# Swaps in a minibinder against a pyrophosphatase

The target is a pyrophosphatase from Alphaproteobacteria.

Target sequence: MHNLDLLAQKFDKASDKYCEDYNIKRDNDWVLMKLQEEVGELFQAWLMHTGRARDKGQSPEQLKEMMANEITDVFGMIMTFASTQGVDLNKYIEKKWKFNVEEN

Starting minibinder: SKRARKIAKLFALQFPLNYAPIELYAESENEEEFYSDLYKALQKAFKKYGFPLEAADKMYDDLKENVDFDDGDGDFGSIVTEHVMQIKREELE

The predicted pose of the binder on its target:
Amino acid sequence: MHNLDLLAQKFDKASDKYCEDYNIKRDNDWVLMKLQEEVGELFQAWLMHTGRARDKGQSPEQLKEMMANEITDVFGMIMTFASTQGVDLNKYIEKKWKFNVEEN
Amino acid sequence: SKRARKIAKLFALQFPLNYAPIELYAESENEEEFYSDLYKALQKAFKKYGFPLEAADKMYDDLKENVDFDDGDGDFGSIVTEHVMQIKREELE
């Protein structure tokens, strides 16, 4: 099992534990709706980072941190979904993006 | 099928609601205008996709209580998701 597959499984487990802790019944619709939610939050963070949202006195470092958090959340939710669907990401990255994750 | 179309409409409903804060925070000049415009956006979206306006009112009340006018973060996205999932359970079970 490749490191990318293991990472996706770790996100899947973390998402499942989150749902257990908050008494949320996780299904694949929920996973995709969370992905959609996090994309919206990333867009907001981007507009804040580029000075195109209401100024709230945040430092450049705080805005960068906020955007990094949203990038991570988007990544985690798409990796969770890939795990629930058993997608071999190494295979499809090579097929679609033309590089091998394991090679330099 | 009617069930498949209802699910598609539910996903379609959630999409503009996740982006509403972007426009509202950029364009609203004060707290009163922000919440007024949020209310209108929710009503319009729920009506467009054929979901009960009572559910829009519940979502609005939860958002108004928990989302800061000057703070684009907070719980906005998660509140929308939780209400949309509740509609799914009530309409499609």
């Amino acid at each position: 099992m490749h490191n990318l597959d293991l990472l996706a499984q770790k996100f899947d487990k973390a998402s499942d534990k989150y749902c257990e802790d908050y008494n949320i019944k996780r299904d694949n619709d929920w996973v995709l709706m969370k992905l959609q939610e996090e994309v919206g939050e990333l867009f907001q963070a981007w507009l804040m980072h580029t000075g195109r949202a209401r100024d709230k006195g945040q430092s450049p470092e705080q805005l960068k941190e906020m955007m990094a958090n949203e990038i991570t959340d988007v990544f985690g939710m798409i990796m969770t979904f890939a795990s629930t669907q058993g997608v071999d990401l190494n295979k499809y990255i090579e097929k679609k993006w033309k590089f091998n994750v394991e090679e330099n | 099928s009617k069930r498949a179309r209802k699910i598609a409409k539910l996903f379609a409903l959630q999409f503009p609601l996740n982006y509403a804060p972007i426009e509202l925070y950029a364009e609203s000049e004060n707290e009163e205008e922000f919440y007024s415009d949020l209310y209108k956006a929710l009503q319009k979206a729920f009506k467009k996709y054929g979901f009960p306006l009572e559910a829009a009112d519940k979502m609005y009340d939860d958002l108004k209580e928990n989302v800061d006018f000057d703070d684009g973060d907070g719980d906005f996205g998660s509140i929308v998701t939780e209400h949309v999932m509740q509609i799914k359970r009530e309409e499609l079970e």

All structures and outcomes here come from computational predictions of the binding interface, not from measurements.

## Trial 1: I22Y

Q: What does an aromatic ring at position 22, in the binder's helix 1, do?

A: Predicted affinity falls. I22 lies against target F43, Q44 and L47, whereas tyrosine keeps only Q44, and binder F69 loses its hold on target R54. The ring probably fits this largely hydrophobic patch poorly. The starting design remains the current lead.

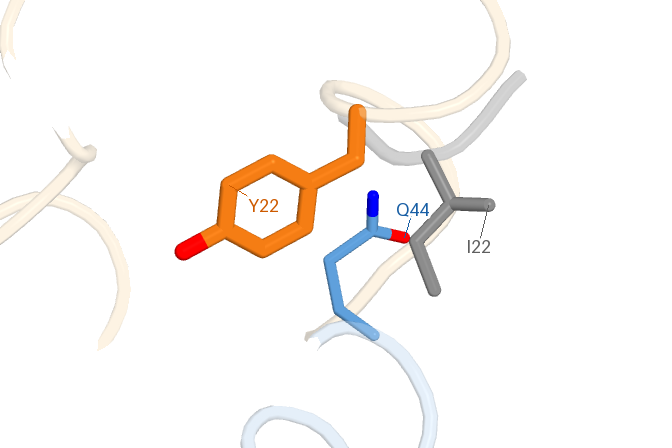
I22Y near target Q44, with the old binder overlaid on the new pose, the old side chain gray, the new one orange and target residues blue. In every panel, a dashed line is a polar contact in that particular model; the description keeps to bonds found in a majority of the models.

## Trial 2: L10I, N18R, Y19P, F69Y

Q: How do three helix 1 swaps and one loop swap fare?

A: The variant is a far poorer predicted binder. The original residues touch target M33 (L10), E37 (N18), G40 and F43 (Y19), and R54 (F69), but the variant cannot be placed reliably. Proline may disrupt the helix, though no swap is isolated.

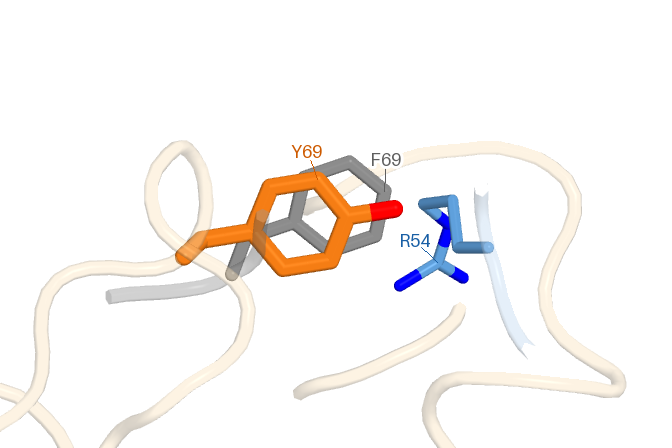
F69Y near target R54, with the variant overlaid on the earlier design's pose.

## Trial 3: F11M, Q14L, D71E, T81N

Q: What follows from changing the binder residues around target M33, plus loop position 71?

A: The combination is computed to be strongly unfavorable. M11 lacks phenylalanine's contacts with target D29 and Q36. L14 cannot make glutamine's side-chain hydrogen bonds, although N81 gains one to the target's M33 backbone. Binder L10 also leaves M33, suggesting that helix 1 sits less snugly.

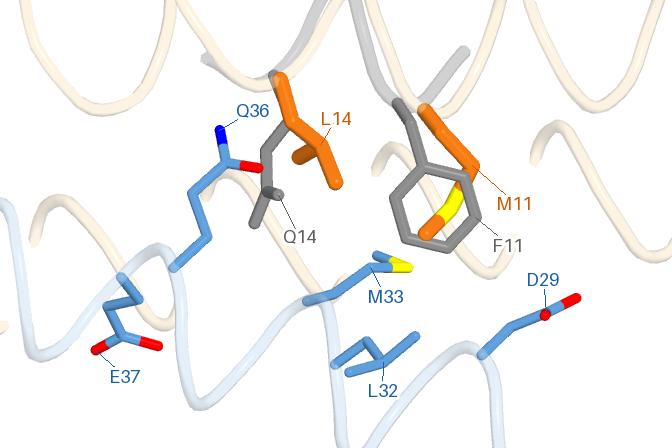
F11M and Q14L beside target D29, L32, M33, Q36 and E37.

## Trial 4: F11Y, P21S, I22A, D71E

Q: What if binder position 11 gains a hydroxyl, 21 and 22 shrink, and 71 lengthens?

A: The design is predicted to bind more weakly. Y11 hydrogen-bonds to target D29 and still covers L32 and M33, but A22 reaches neither F43 nor L47 of the target. Lost hydrophobic contact is one plausible cause; positions 21 and 71 hardly engage the target.

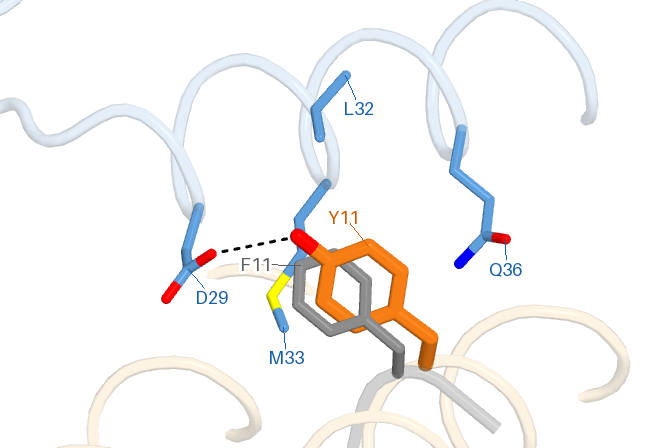
F11Y beside target D29, L32, M33 and Q36.

## Trial 5: N18Q, Y25E, S78E, R89H

Q: What comes of these polar swaps in helices 1 and 4?

A: Predicted affinity rises, and this becomes the current lead. Y25 rested against target R54; E25 forms salt bridges with both R54 and K56, and binder D70 now pairs with R54 too. E78 adds a hydrogen bond to target Y18, while Q18 stays against target E37. Matching acids to the target's basic loop probably helps, though the swaps share the credit.

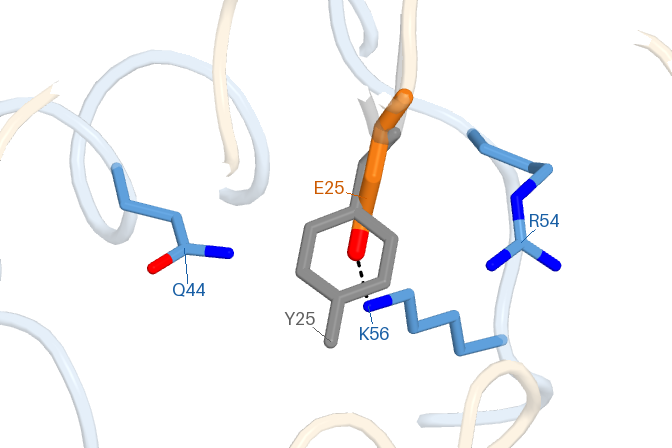
Y25E beside target Q44, R54 and K56.

## Trial 6: Q14H, I22V, E29K, G74S

Q: How does the current lead respond to two interface swaps and two loop swaps?

A: It becomes a better predicted binder, and all four swaps carry forward. H14 gives up a hydrogen bond to the target's M33 backbone, keeps the one to Q36 and reaches E37. V22 retains target Q44 and L47 without F43. Binder K29 and S74 make no lasting contact. The histidine's wider reach may contribute.

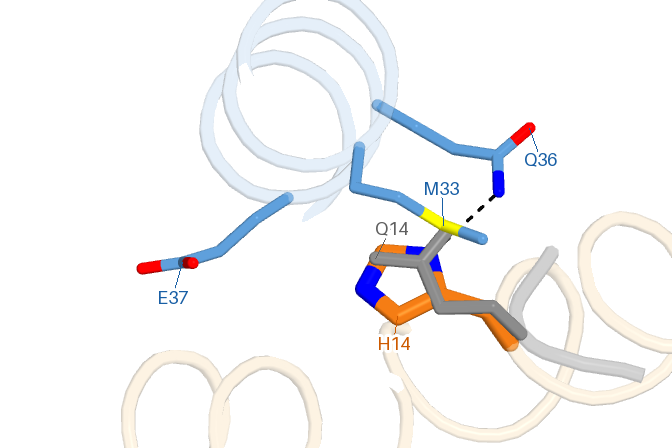
Q14H beside target M33, Q36 and E37.

## Trial 7: F15S, Q18L, E25Q, G72S

Q: What happens when binder position 25 turns neutral while 15, 18 and 72 also change?

A: Predicted affinity falls sharply. Q25 still contacts target R54 and K56 but cannot form salt bridges, and binder F69 loses R54. S15 and L18 both touch target Q36, and S72 meets Q58. Weaker attachment to the basic loop is a likely contributor.

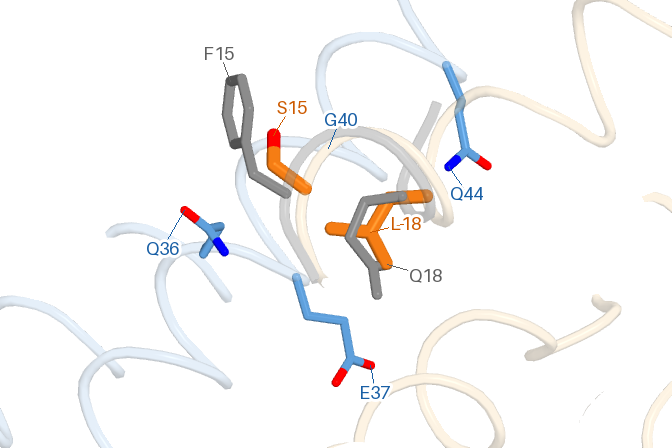
Q18L and F15S beside target Q36, E37, G40 and Q44.

## Trial 8: H14N, V22T, F69D, E78K

Q: What is the effect of two more polar side chains and a charge reversal, alongside asparagine at 14?

A: The set is computed to be unfavorable. N14 loses target E37, D69 only grazes target R54, and K78 drops the hydrogen bond to target Y18. T22 gains hydrogen bonds to target Q44, which apparently do not offset these losses.

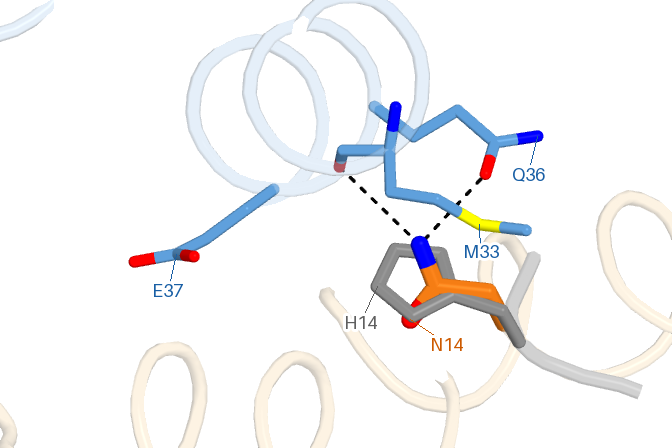
H14N beside target M33, Q36 and E37.

## Trial 9: P21L, V22Y, E25D, D71Y

Q: How do three larger side chains and a shorter acid fare?

A: This is a poorer predicted binder. D25 preserves the salt bridges to target R54 and K56, but L21 leaves target Q44. Y22 trades target L47 for G40 and F43, which binder Y19 loses. The new ring may be displacing its neighbor.

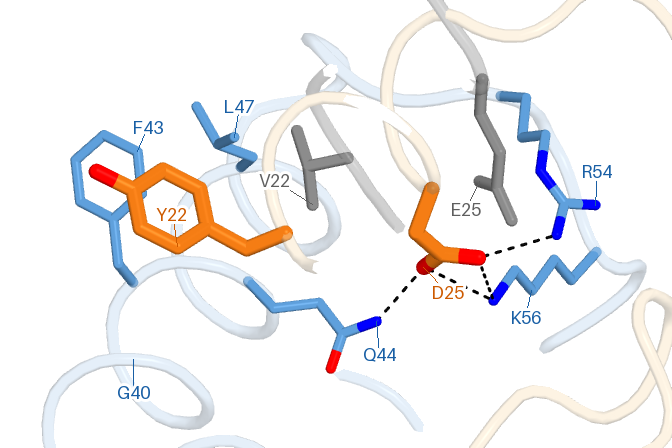
V22Y and E25D beside target G40, F43, Q44, L47, R54 and K56.

## Trial 10: K88Y

Q: What does replacing this helix 4 lysine with tyrosine do?

A: The variant is predicted to bind more weakly. K88 forms salt bridges with target D27 and D29, whereas Y88 offers only hydrogen bonds and close contact. As the sole swap, it suggests that this acidic patch prefers a positive partner.

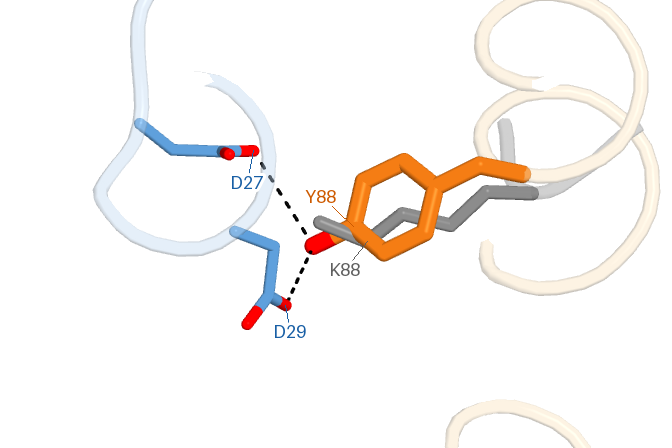
K88Y beside target D27 and D29.

## Trial 11: F15A

Q: What happens when this helix 1 ring is trimmed to a methyl group?

A: The swap is computed to be favorable and joins the current lead. Alanine touches target Q36 just as phenylalanine did, and binder M85 gains contact with target D29. The contacts explain little, though a small, helix-friendly residue may let the binder settle better.

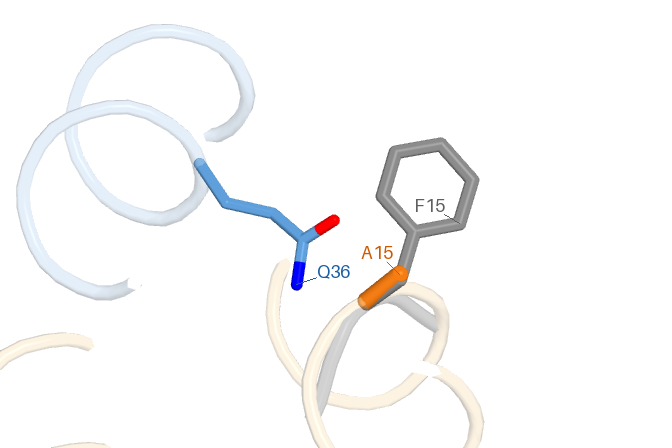
F15A beside target Q36.

## Trial 12: H14N, A15F, Y19I, K88Y

Q: How do three earlier residue choices combine with isoleucine at binder position 19?

A: Predicted affinity drops steeply. I19 keeps target G40 and F43, and F15 adds V39, but N14 loses E37 and Y88 lacks the salt bridges to D27 and D29. Positions 15 and 88 both take residues that were less favorable in single-swap comparisons, so their costs may add up.

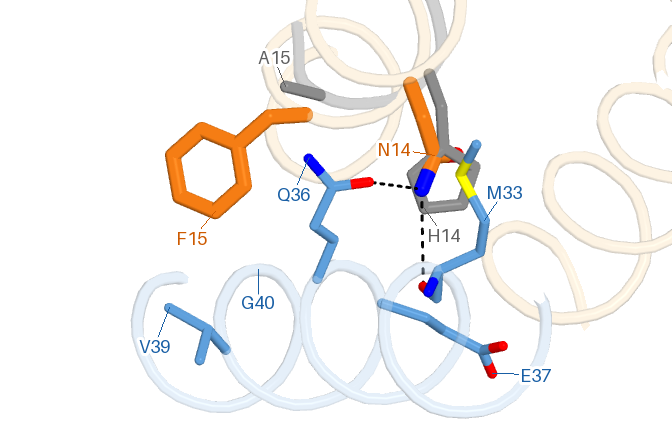
H14N and A15F beside target M33, Q36, E37, V39 and G40.

## Trial 13: H14N, A15F, V22I, E82H

Q: What if binder positions 15 and 22 revert while 14 and 82 change?

A: The result is a poorer predicted binder. I22 regains target F43, but N14 no longer lies against M33 or E37, and binder M85 leaves target D29. H82 stays clear of the target. Undoing F15A plausibly explains part of the decline.

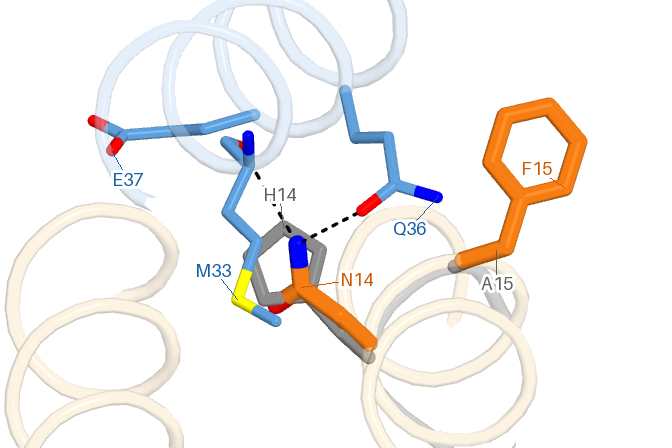
H14N and A15F beside target M33, Q36 and E37.

## Trial 14: F11I, M85F, K88R, H89F

Q: What follows from reshaping the binder surface facing target D27 to M33?

A: The design is predicted to bind much more weakly. I11 loses phenylalanine's contacts with target D29, L32 and M33, and binder L10 and V84 also leave M33. F85 keeps target W30 and M33, and R88 keeps the salt bridges. Disrupted hydrophobic packing therefore seems likelier than a charge problem.

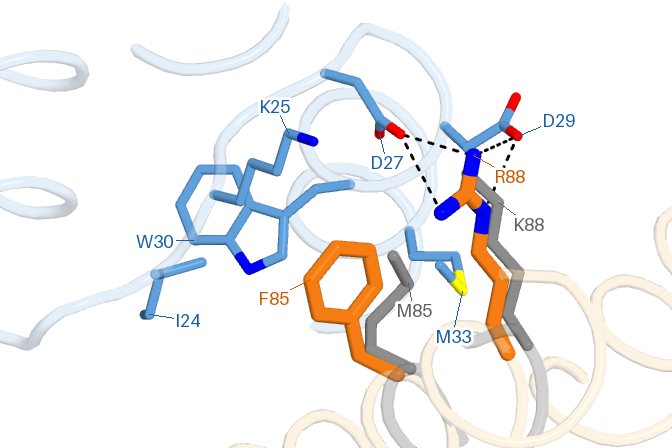
M85F and K88R beside target K25, D27, D29, W30 and M33.

## Trial 15: K9N, Y19T, E91Y, E93D

Q: How does threonine at binder position 19 fare with three peripheral swaps?

A: Predicted affinity falls. T19 still meets target G40 and F43, but the shorter D93 loses the salt bridge to target K25, and binder F11 slips off target D29. Positions 9 and 91 stay out of contact. The smaller side chain at 19 or the missing salt bridge could be responsible.

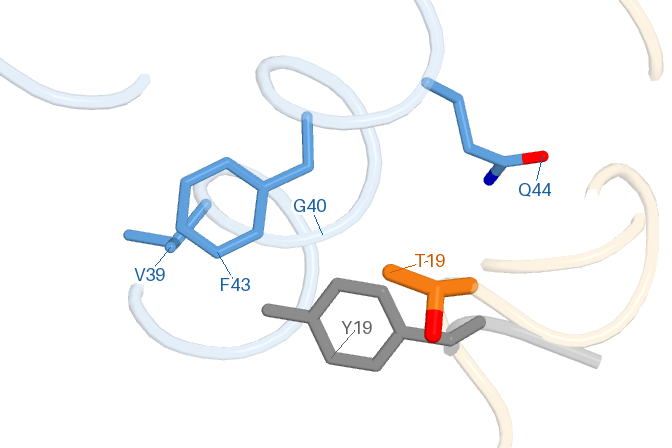
Y19T beside target V39, G40, F43 and Q44.

## Trial 16: I7L, E25F, G72K, K88R

Q: What do a ring at binder position 25 and lysine at 72 do, alongside two conservative swaps?

A: The combination is computed to be strongly unfavorable. F25 lies against target R54 and K56 without salt bridges, and binder D70 loses its pairing with R54. K72 hydrogen-bonds to the target's K56 backbone but brings positive charge to an already basic loop. L7 and R88 change little, so poorer charge matching is the likely cause.

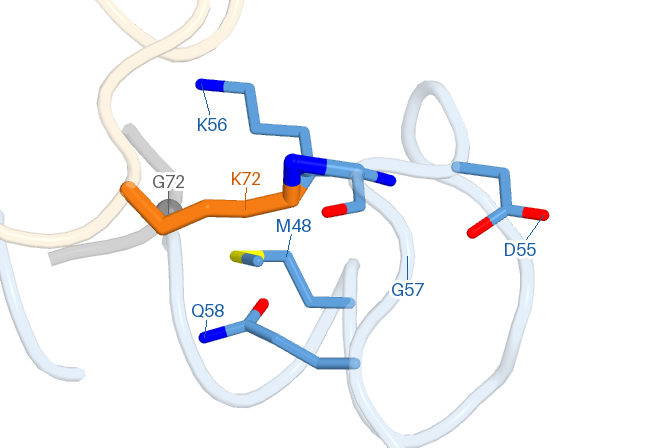
G72K beside target M48, D55, K56, G57 and Q58.

## The final design

The best design comes from trial 11 and is a far better predicted binder than the start, with a confidently modelled interface. It carries Q14H, F15A, N18Q, I22V, Y25E, E29K, G74S, S78E, R89H.

Final sequence: SKRARKIAKLFALHAPLQYAPVELEAESKNEEEFYSDLYKALQKAFKKYGFPLEAADKMYDDLKENVDFDDGDSDFGEIVTEHVMQIKHEELE

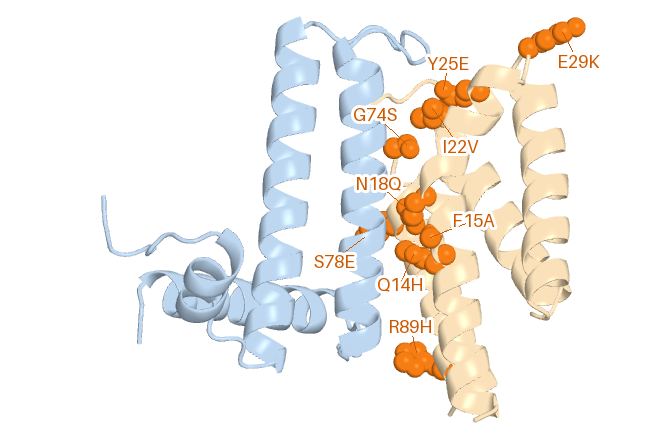
The final complex, with the target pale blue, the binder pale orange and side chains that differ from the start as orange spheres.

## What this target wants from a binder

The predictions favor a hydrophobic cluster around target M33, built from binder L10, F11, V84 and M85. Along the same target helix, they favor histidine at binder position 14 against Q36 and E37, alanine over phenylalanine at 15, tyrosine at 19 over G40 and F43, and a compact aliphatic residue at 22 against Q44 and L47. Binder E78 and T81 add hydrogen bonds to target Y18 and E37.

At the edges, the predictions favor complementary charge: binder E25 and D70, with F69 alongside, at the target's R54 and K56 loop, and binder K88 at target D27 and D29.

They disfavor tyrosine at binder positions 22 and 88 and restoring the ring at 15, each supported by a single-swap comparison. Designs that replace F11 or neutralize E25 are also poorer predicted binders, but that evidence is less certain because it comes from combined swaps.